# Nanobody swaps against a bacterial phosphoesterase

This site on a bacterial phosphoesterase mixes exposed strand backbone and hydrophobic side chains with charges of both signs. A binder must cover that surface while replacing the hydrogen bonds its polar groups would otherwise make with water.

Target sequence: MSAEEPRTARIGVISDTHGHLGAEALEALAGVDHIIHAGDIGNPSILMELEAIAPVTAVLGNGDSALAVFGLRAVERVVVAGIRFLVVHIPADVVRRQDVDVIVVGHTHRPQVRRDDGVLYVNPGSPSRSRGDGHTIALIDIVDGRADARIVPLDRA

Starting nanobody: QVQLVESGGGVVQTGDSLMLSCTVSGHISSRSAMGWFRQTPRKQREFVAAISGRGIVTIYGNSVKGRFTVSRDNAKNMVYLRMNSLKPEDTAVYFCAVLEGASVLNRPPESYQYWGQGTQVTVSS

A model of the two together, with the target as the first chain:
């Protein structure tokens, strides 16, 4: 046994695509090691486009009942480069746990990054359906066991 | 021709550790994920763990989280499942499987393209 889990990674974080994924979003995701989609995917073509870039972890949003055939669940836990993620679409559905480093949500279409009691909270907003905060995704960088997030605007000012 | 062979199964006591190995022969994409599943009589295959092609992403079933670790050695075409703190409920036939491509890792067993024949793990009281 000699394989070790890598300690650095870049993660693309996207949500609320609602069946539309533009070139700017794909360009912003280029080169990431993993993609998290926090729900309201819209149709399966979104998953196929994202899978061309990197492996995808996805959850069902409130509008995604037809996508359950892909085995997607409403809540997902994933480990990336040693960092423990909880992914759930609706912020109110979050159940905080001591074994979680990062919580990723969607639903509101409003980007947010904050850290509370050592847990990083990320809502990437929406790349296609703005509610006043522009079109966005998020990027999470993992370096030396620490995850940090930033919102990436897709629209020009 | 892709073939998967599991090994390392056996009879152990509650609380013991065991490591399963899966040898992959034939051509699969370097981006392919690997999964572990288990099955008891009269039940559907239960998801245990999956690991991405590059090995940086892992996902675990709720019943094994914190106790099992999946890993892979791509140079040797091997996938491993280390099982700690074994319980009688972990008794099952364990299967490794290949999910081709950079696909969504949380897929049901019907999405996996290649399967091994399984190895029995029995955990006695």
């Amino acid at each position: 046994m000699s394989a070790e889990e890598p300690r650095t990674a870049r993660i693309g974080v996207i949500s609320d695509t609602h069946g539309h994924l533009g070139a700017e979003a794909l360009e912003a995701l280029a080169g990431v090691d993993h993609i998290i989609h926090a729900g309201d995917i819209g149709n399966p073509s979104i998953l196929m486009e994202l899978e061309a870039i990197a492996p995808v972890t996805a959850v069902l949003g409130n509008g995604d009942s037809a996508l359950a055939v892909f085995g997607l669940r409403a809540v997902e836990r994933v480990v990336v480069a040693g960092i423990r993620f909880l992914v759930v679409h609706i912020p109110a559905d979050v159940v905080r746990r001591q074994d979680v480093d990062v919580i990723v949500v969607g639903h509101t279409h409003r980007p947010q990054v904050r850290r509370d009691d050592g847990v990083l909270y990320v809502n990437p907003g929406s790349p296609s359906r703005s509610r006043g905060d522009g079109h966005t995704i998020a990027l999470i960088d993992i370096v030396d066991g620490r995850a940090d997030a930033r919102i990436v605007p897709l629209d020009r000012a | 021709q892709v073939q998967l062979v599991e090994s390392g199964g056996g009879v152990v006591q509650t609380g013991d550790s065991l490591m399963l190995s899966c040898t992959v022969s034939g051509h699969i994409s370097s981006r392919s994920a690997m999964g572990w599943f288990r099955q008891t009589p009269r039940k559907q295959r239960e998801f245990v763990a999956a690991i991405s092609g590059r090995g940086i992403v892992t996902i675990y079933g709720n019943s094994v989280k914190g106790r099992f670790t999946v890993s892979r050695d791509n140079a040797k075409n091997m996938v491993y499942l280390r099982m700690n703190s074994l319980k009688p409920e972990d008794t099952a036939v364990y299967f490794c499987a290949v999910l081709e491509g950079a696909s969504v890792l949380n897929r049901p067993p019907e999405s996996y393209q290649y399967w091994g024949q399984g190895t029995q793990v029995t955990v006695s009281s």

Numbering runs sequentially along each chain, not by an antibody scheme. All structures and outcomes here came from computation, and none from experiment.

The nanobody's CDR2 loop initially lay along target V79 to A81, while CDR3 reached target E51, V56 and E76. Each trial was built on, and compared with, the best design so far.

## 1. T58S

In CDR2, T58 formed a backbone hydrogen bond with target V79. With serine there, predicted affinity was higher, and the swap was kept. The bond persisted, while binder A102 lost contact with target P55. These contacts did not explain the gain.

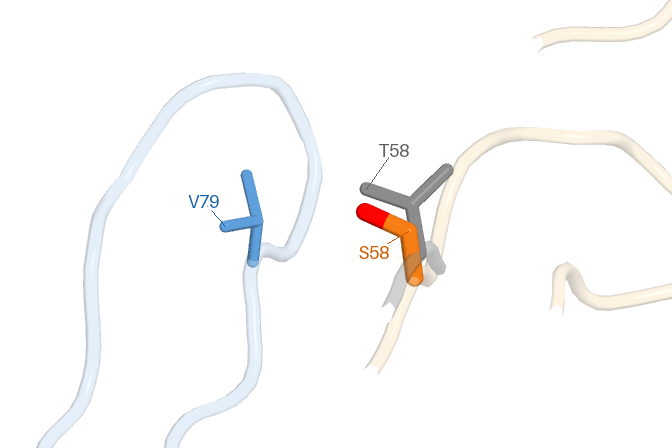
T58S beside target V79, with the old side chain gray, the new one orange and target residues blue. The close-ups each come from a single predicted structure, whose polar contacts are dashed; a bond that most other predictions lack is treated as absent in the text.

## 2. I56Y/I59N/V104M

Binder I56 touched target P6 and D33 and bonded to A81, backbone to backbone. Binder I59 rested against target E76. In CDR3, V104 contacted target V56 and hydrogen-bonded through its backbone to target E51.

Predicted affinity fell sharply, and the swaps were dropped. The variant could not be placed reliably, and no single swap could be blamed.

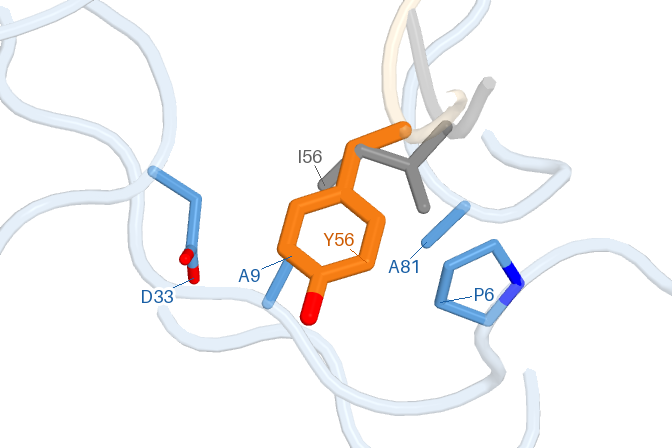
I56Y with target P6, A9, D33 and A81.

## 3. R54N

R54 in CDR2 formed a salt bridge with target D33. Asparagine was expected to hurt and was not kept. It hydrogen-bonded to the D33 backbone instead, and the pose shifted, separating binder K65 from target R77 and binder V104 from target E51 and V56. A short, neutral amide probably anchored the loop less well than the charge pair.

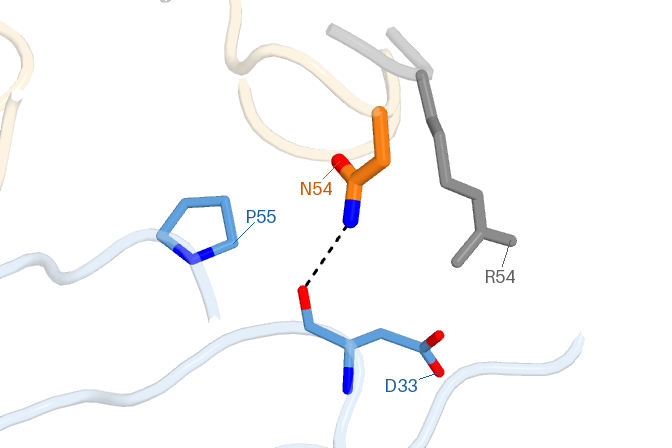
R54N near target D33 and P55.

## 4. S103P/V104R/P108D

Within CDR3, S103 shared a backbone hydrogen bond with target V56, V104 met target E51 and V56, and P108 lay against target F70 and G71. Predicted affinity was much higher, and all three swaps were carried forward.

P103 kept the backbone bond and pressed against target E51. R104 retained the V56 contact, formed a salt bridge with E51 and hydrogen-bonded to the target F70 backbone. D108 had no lasting partner. The pose shifted: binder Y60 met target V79, and binder R107 met the like-charged target R73, while binder L105 lost its bond to target V56 and N106 lost contacts with target A58 and E76.

Arginine plausibly suited this spot by combining a hydrophobic stem with a charged, hydrogen-bonding tip, but its contribution was not isolated.

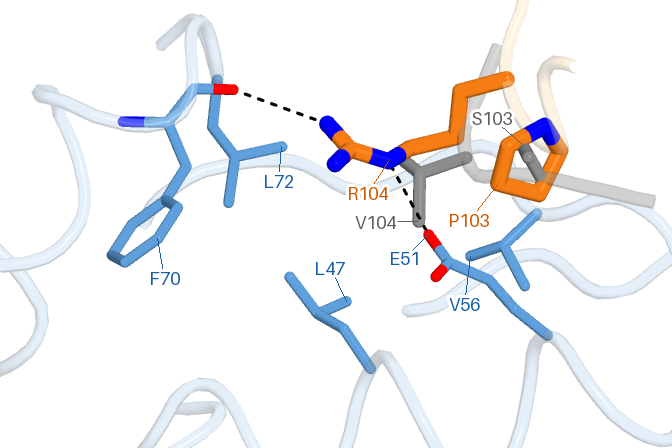
V104R and S103P with target L47, E51, V56, F70 and L72.

## 5. G55F

G55 in CDR2 only grazed target P6. Phenylalanine was expected to hurt considerably and was discarded. No dependable binding geometry emerged. The loop may have needed glycine's small size or backbone freedom.

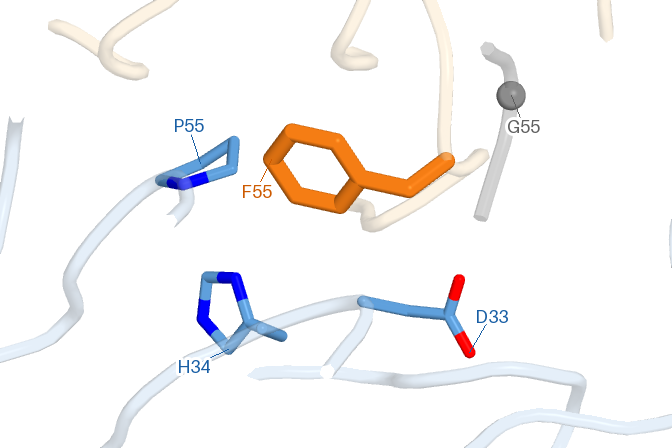
G55F, laid onto the earlier design's pose, with target D33, H34 and P55.

## 6. G55A/R104P/R107M

Binder G55 skimmed target P6, and binder R104 engaged target E51, V56 and F70. R107 in CDR3 lay against target R73 and formed a salt bridge with target E76.

The set gave far lower predicted affinity and was rejected. Its placement was uncertain. Removing both salt-bridging arginines was a plausible cause, although the loss of glycine could also have contributed.

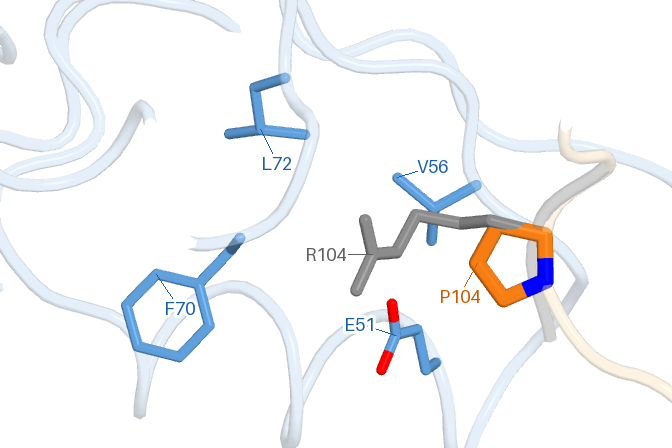
R104P, laid onto the earlier design's pose, with target E51, V56, F70 and L72.

## 7. G101N

G101 in CDR3 had no consistent target contact. Asparagine was expected to help and joined the best design so far. It made no consistent contact either, but binder K65 no longer sat near the like-charged target R97. Any benefit was probably indirect, perhaps through loop shape or reduced repulsion.

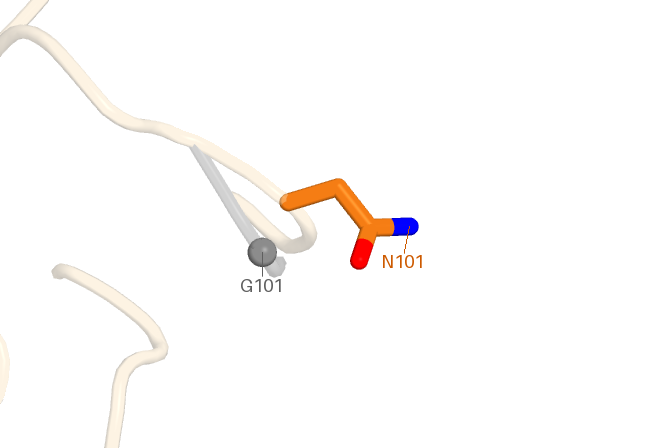
G101N, with no target residue close enough to draw.

## 8. I56F

Binder I56 rested on target D33 and bonded to the target A81 backbone. Predicted affinity was far lower with phenylalanine, so isoleucine stayed. Both interactions survived, leaving the loss unexplained by contacts. An aromatic ring may have fitted less well than the compact, branched isoleucine, which would also agree with the tyrosine variant.

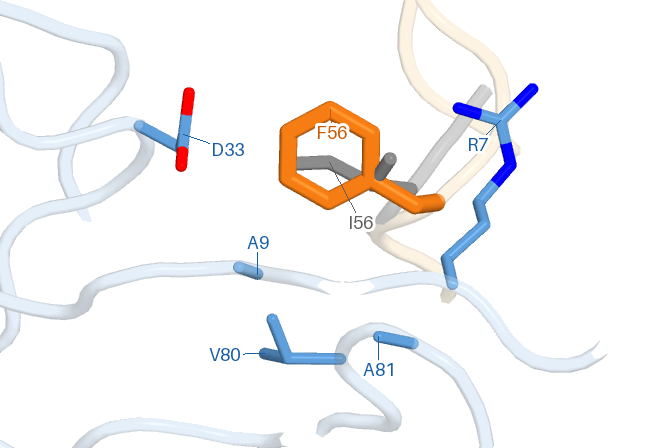
I56F among target R7, A9, D33, V80 and A81.

## 9. R54N/I56W/R107D

Binder R54 and R107 formed salt bridges with target D33 and E76, respectively, and binder I56 contacted target D33 and A81. Together the swaps were expected to hurt badly, and none was kept.

The model found no convincing arrangement. The set removed both charge pairs, risked repulsion between binder D107 and target E76, and put another ring at position 56. These effects could not be separated.

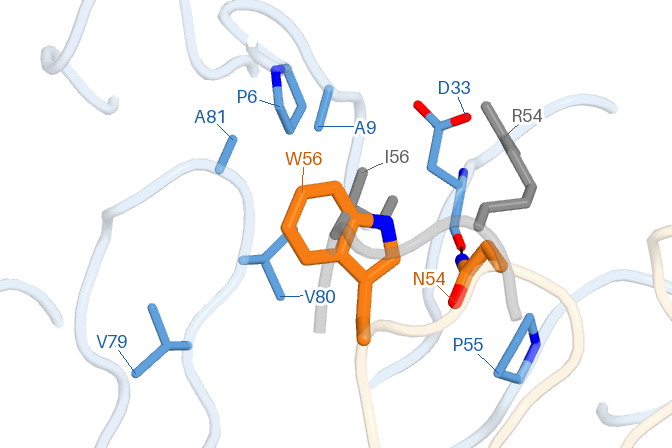
I56W and R54N with target P6, A9, D33, P55, V79, V80 and A81.

## 10. S58T/P103T/L105R

Binder S58 and P103 made backbone bonds with target V79 and V56, respectively, and P103 also touched target E51. L105 in CDR3 had no regular partner.

Predicted affinity dropped steeply, and the set was abandoned. The complex was too uncertain to interpret. Threonine at 58 had already been less favorable than serine, but its share of this loss was unknown.

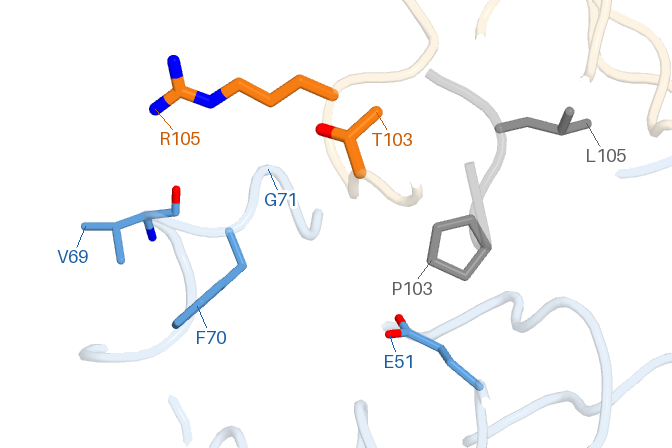
P103T and L105R, laid onto the earlier design's pose, with target E51, V69, F70 and G71.

## 11. R107Q

Binder R107 lay against target R73 while pairing with target E76. Glutamine gave much lower predicted affinity and was not adopted. It merely brushed R73 and lacked the salt bridge, although binder I56 regained contact with target P6. Attraction to E76, together with the contact along R73, apparently outweighed repulsion between the arginines. The earlier methionine and aspartate variants were consistent with this.

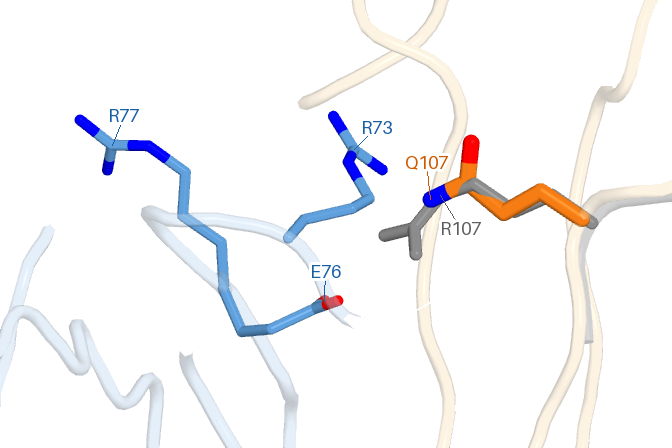
R107Q near target R73, E76 and R77.

## 12. S58F/I59F/P103E

Binder S58 bonded to the target V79 backbone, binder I59 touched target V78, and binder P103 met target E51 and V56. This combination was expected to hurt greatly and was set aside.

No trustworthy pose resulted. The rings might have crowded the target strand, or the new glutamate might have repelled target E51.

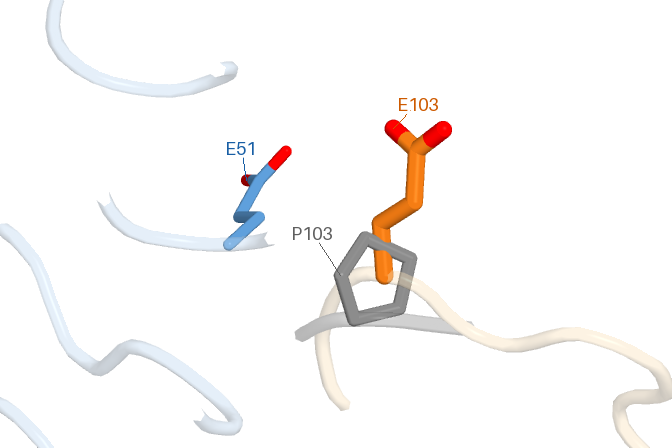
P103E, laid onto the earlier design's pose, beside target E51.

## 13. P103S

Binder P103 pressed on target E51 and bonded to the target V56 backbone. Restoring serine lowered predicted affinity, so proline remained. Serine preserved both interactions, suggesting that proline helped by holding CDR3 in a suitable shape. Threonine and glutamate had also lacked that constraint.

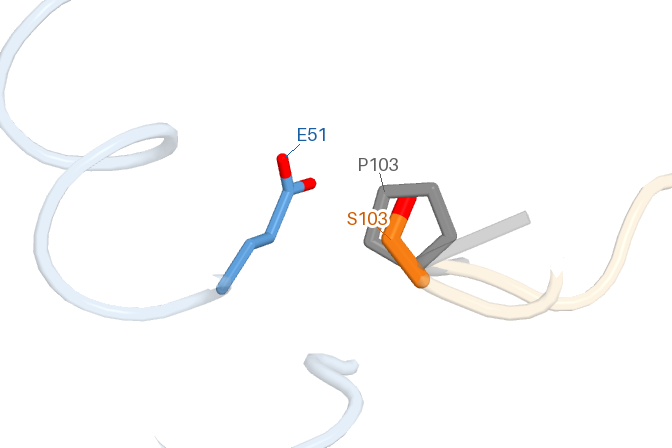
P103S beside target E51.

## 14. S58R

Binder S58 contacted the target through its backbone bond to V79. Arginine was expected to hurt substantially and was rejected. It kept that bond and reached target E5, forming a salt bridge. The added contact did not explain the loss; accommodating a long side chain may have cost more than the charge pair returned.

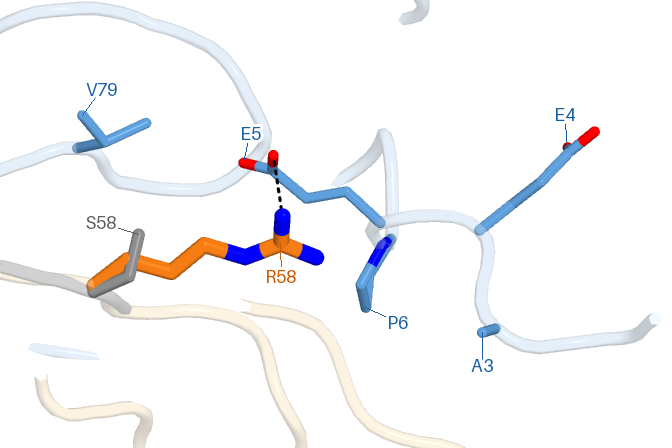
S58R with target A3, E4, E5, P6 and V79.

## 15. S58G

The starting point was again binder S58, bonded to the target V79 backbone. With glycine, predicted affinity was much lower, and serine was retained. The bond remained, so the contacts offered no explanation. Serine may have balanced size and stiffness, with glycine too flexible and threonine, phenylalanine and arginine too bulky.

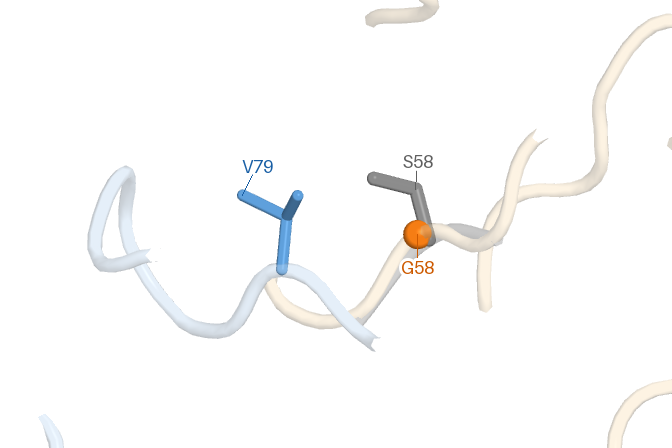
S58G beside target V79.

## The best design overall

The design from trial 7, carrying T58S/G101N/S103P/V104R/P108D, was best overall. Its interface was modelled with confidence, and its predicted affinity was far higher than that of the starting nanobody.

Final sequence: QVQLVESGGGVVQTGDSLMLSCTVSGHISSRSAMGWFRQTPRKQREFVAAISGRGIVSIYGNSVKGRFTVSRDNAKNMVYLRMNSLKPEDTAVYFCAVLENAPRLNRDPESYQYWGQGTQVTVSS

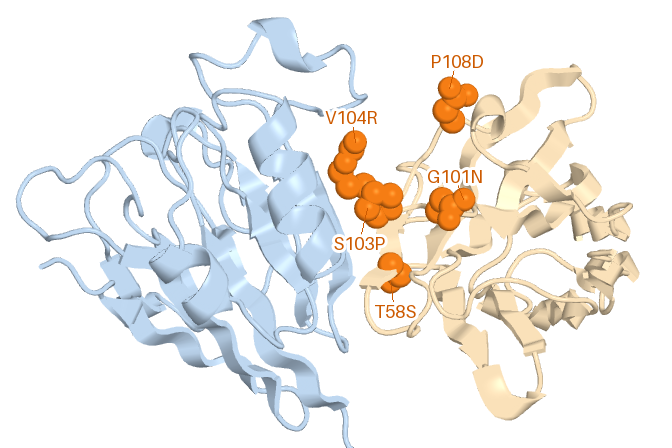
The final complex, with the target pale blue, the binder pale orange and side chains that differ from the start as orange spheres.

## What this target wants from a binder

The predictions favored a CDR2 whose backbone paired with target V79 and A81 through S58 and I56. Binder V57 covered target H34 and V80, I59 met target V78, and framework Y60 met target V79. Side chains along this stretch fared best as glycine at 55, isoleucine at 56 and serine at 58.

They also favored arginines at binder positions 54, 104 and 107, facing target D33, E51 and E76, although only 54 and 107 were tested singly. In CDR3, proline was preferred at 103 and asparagine at 101, probably for indirect effects.

The swaps to avoid, by these predictions, were aromatic rings at 55 or 56, departures from serine at 58, and removal of the salt-bridging arginines. Keeping a backbone bond or adding a salt bridge did not by itself ensure higher predicted affinity.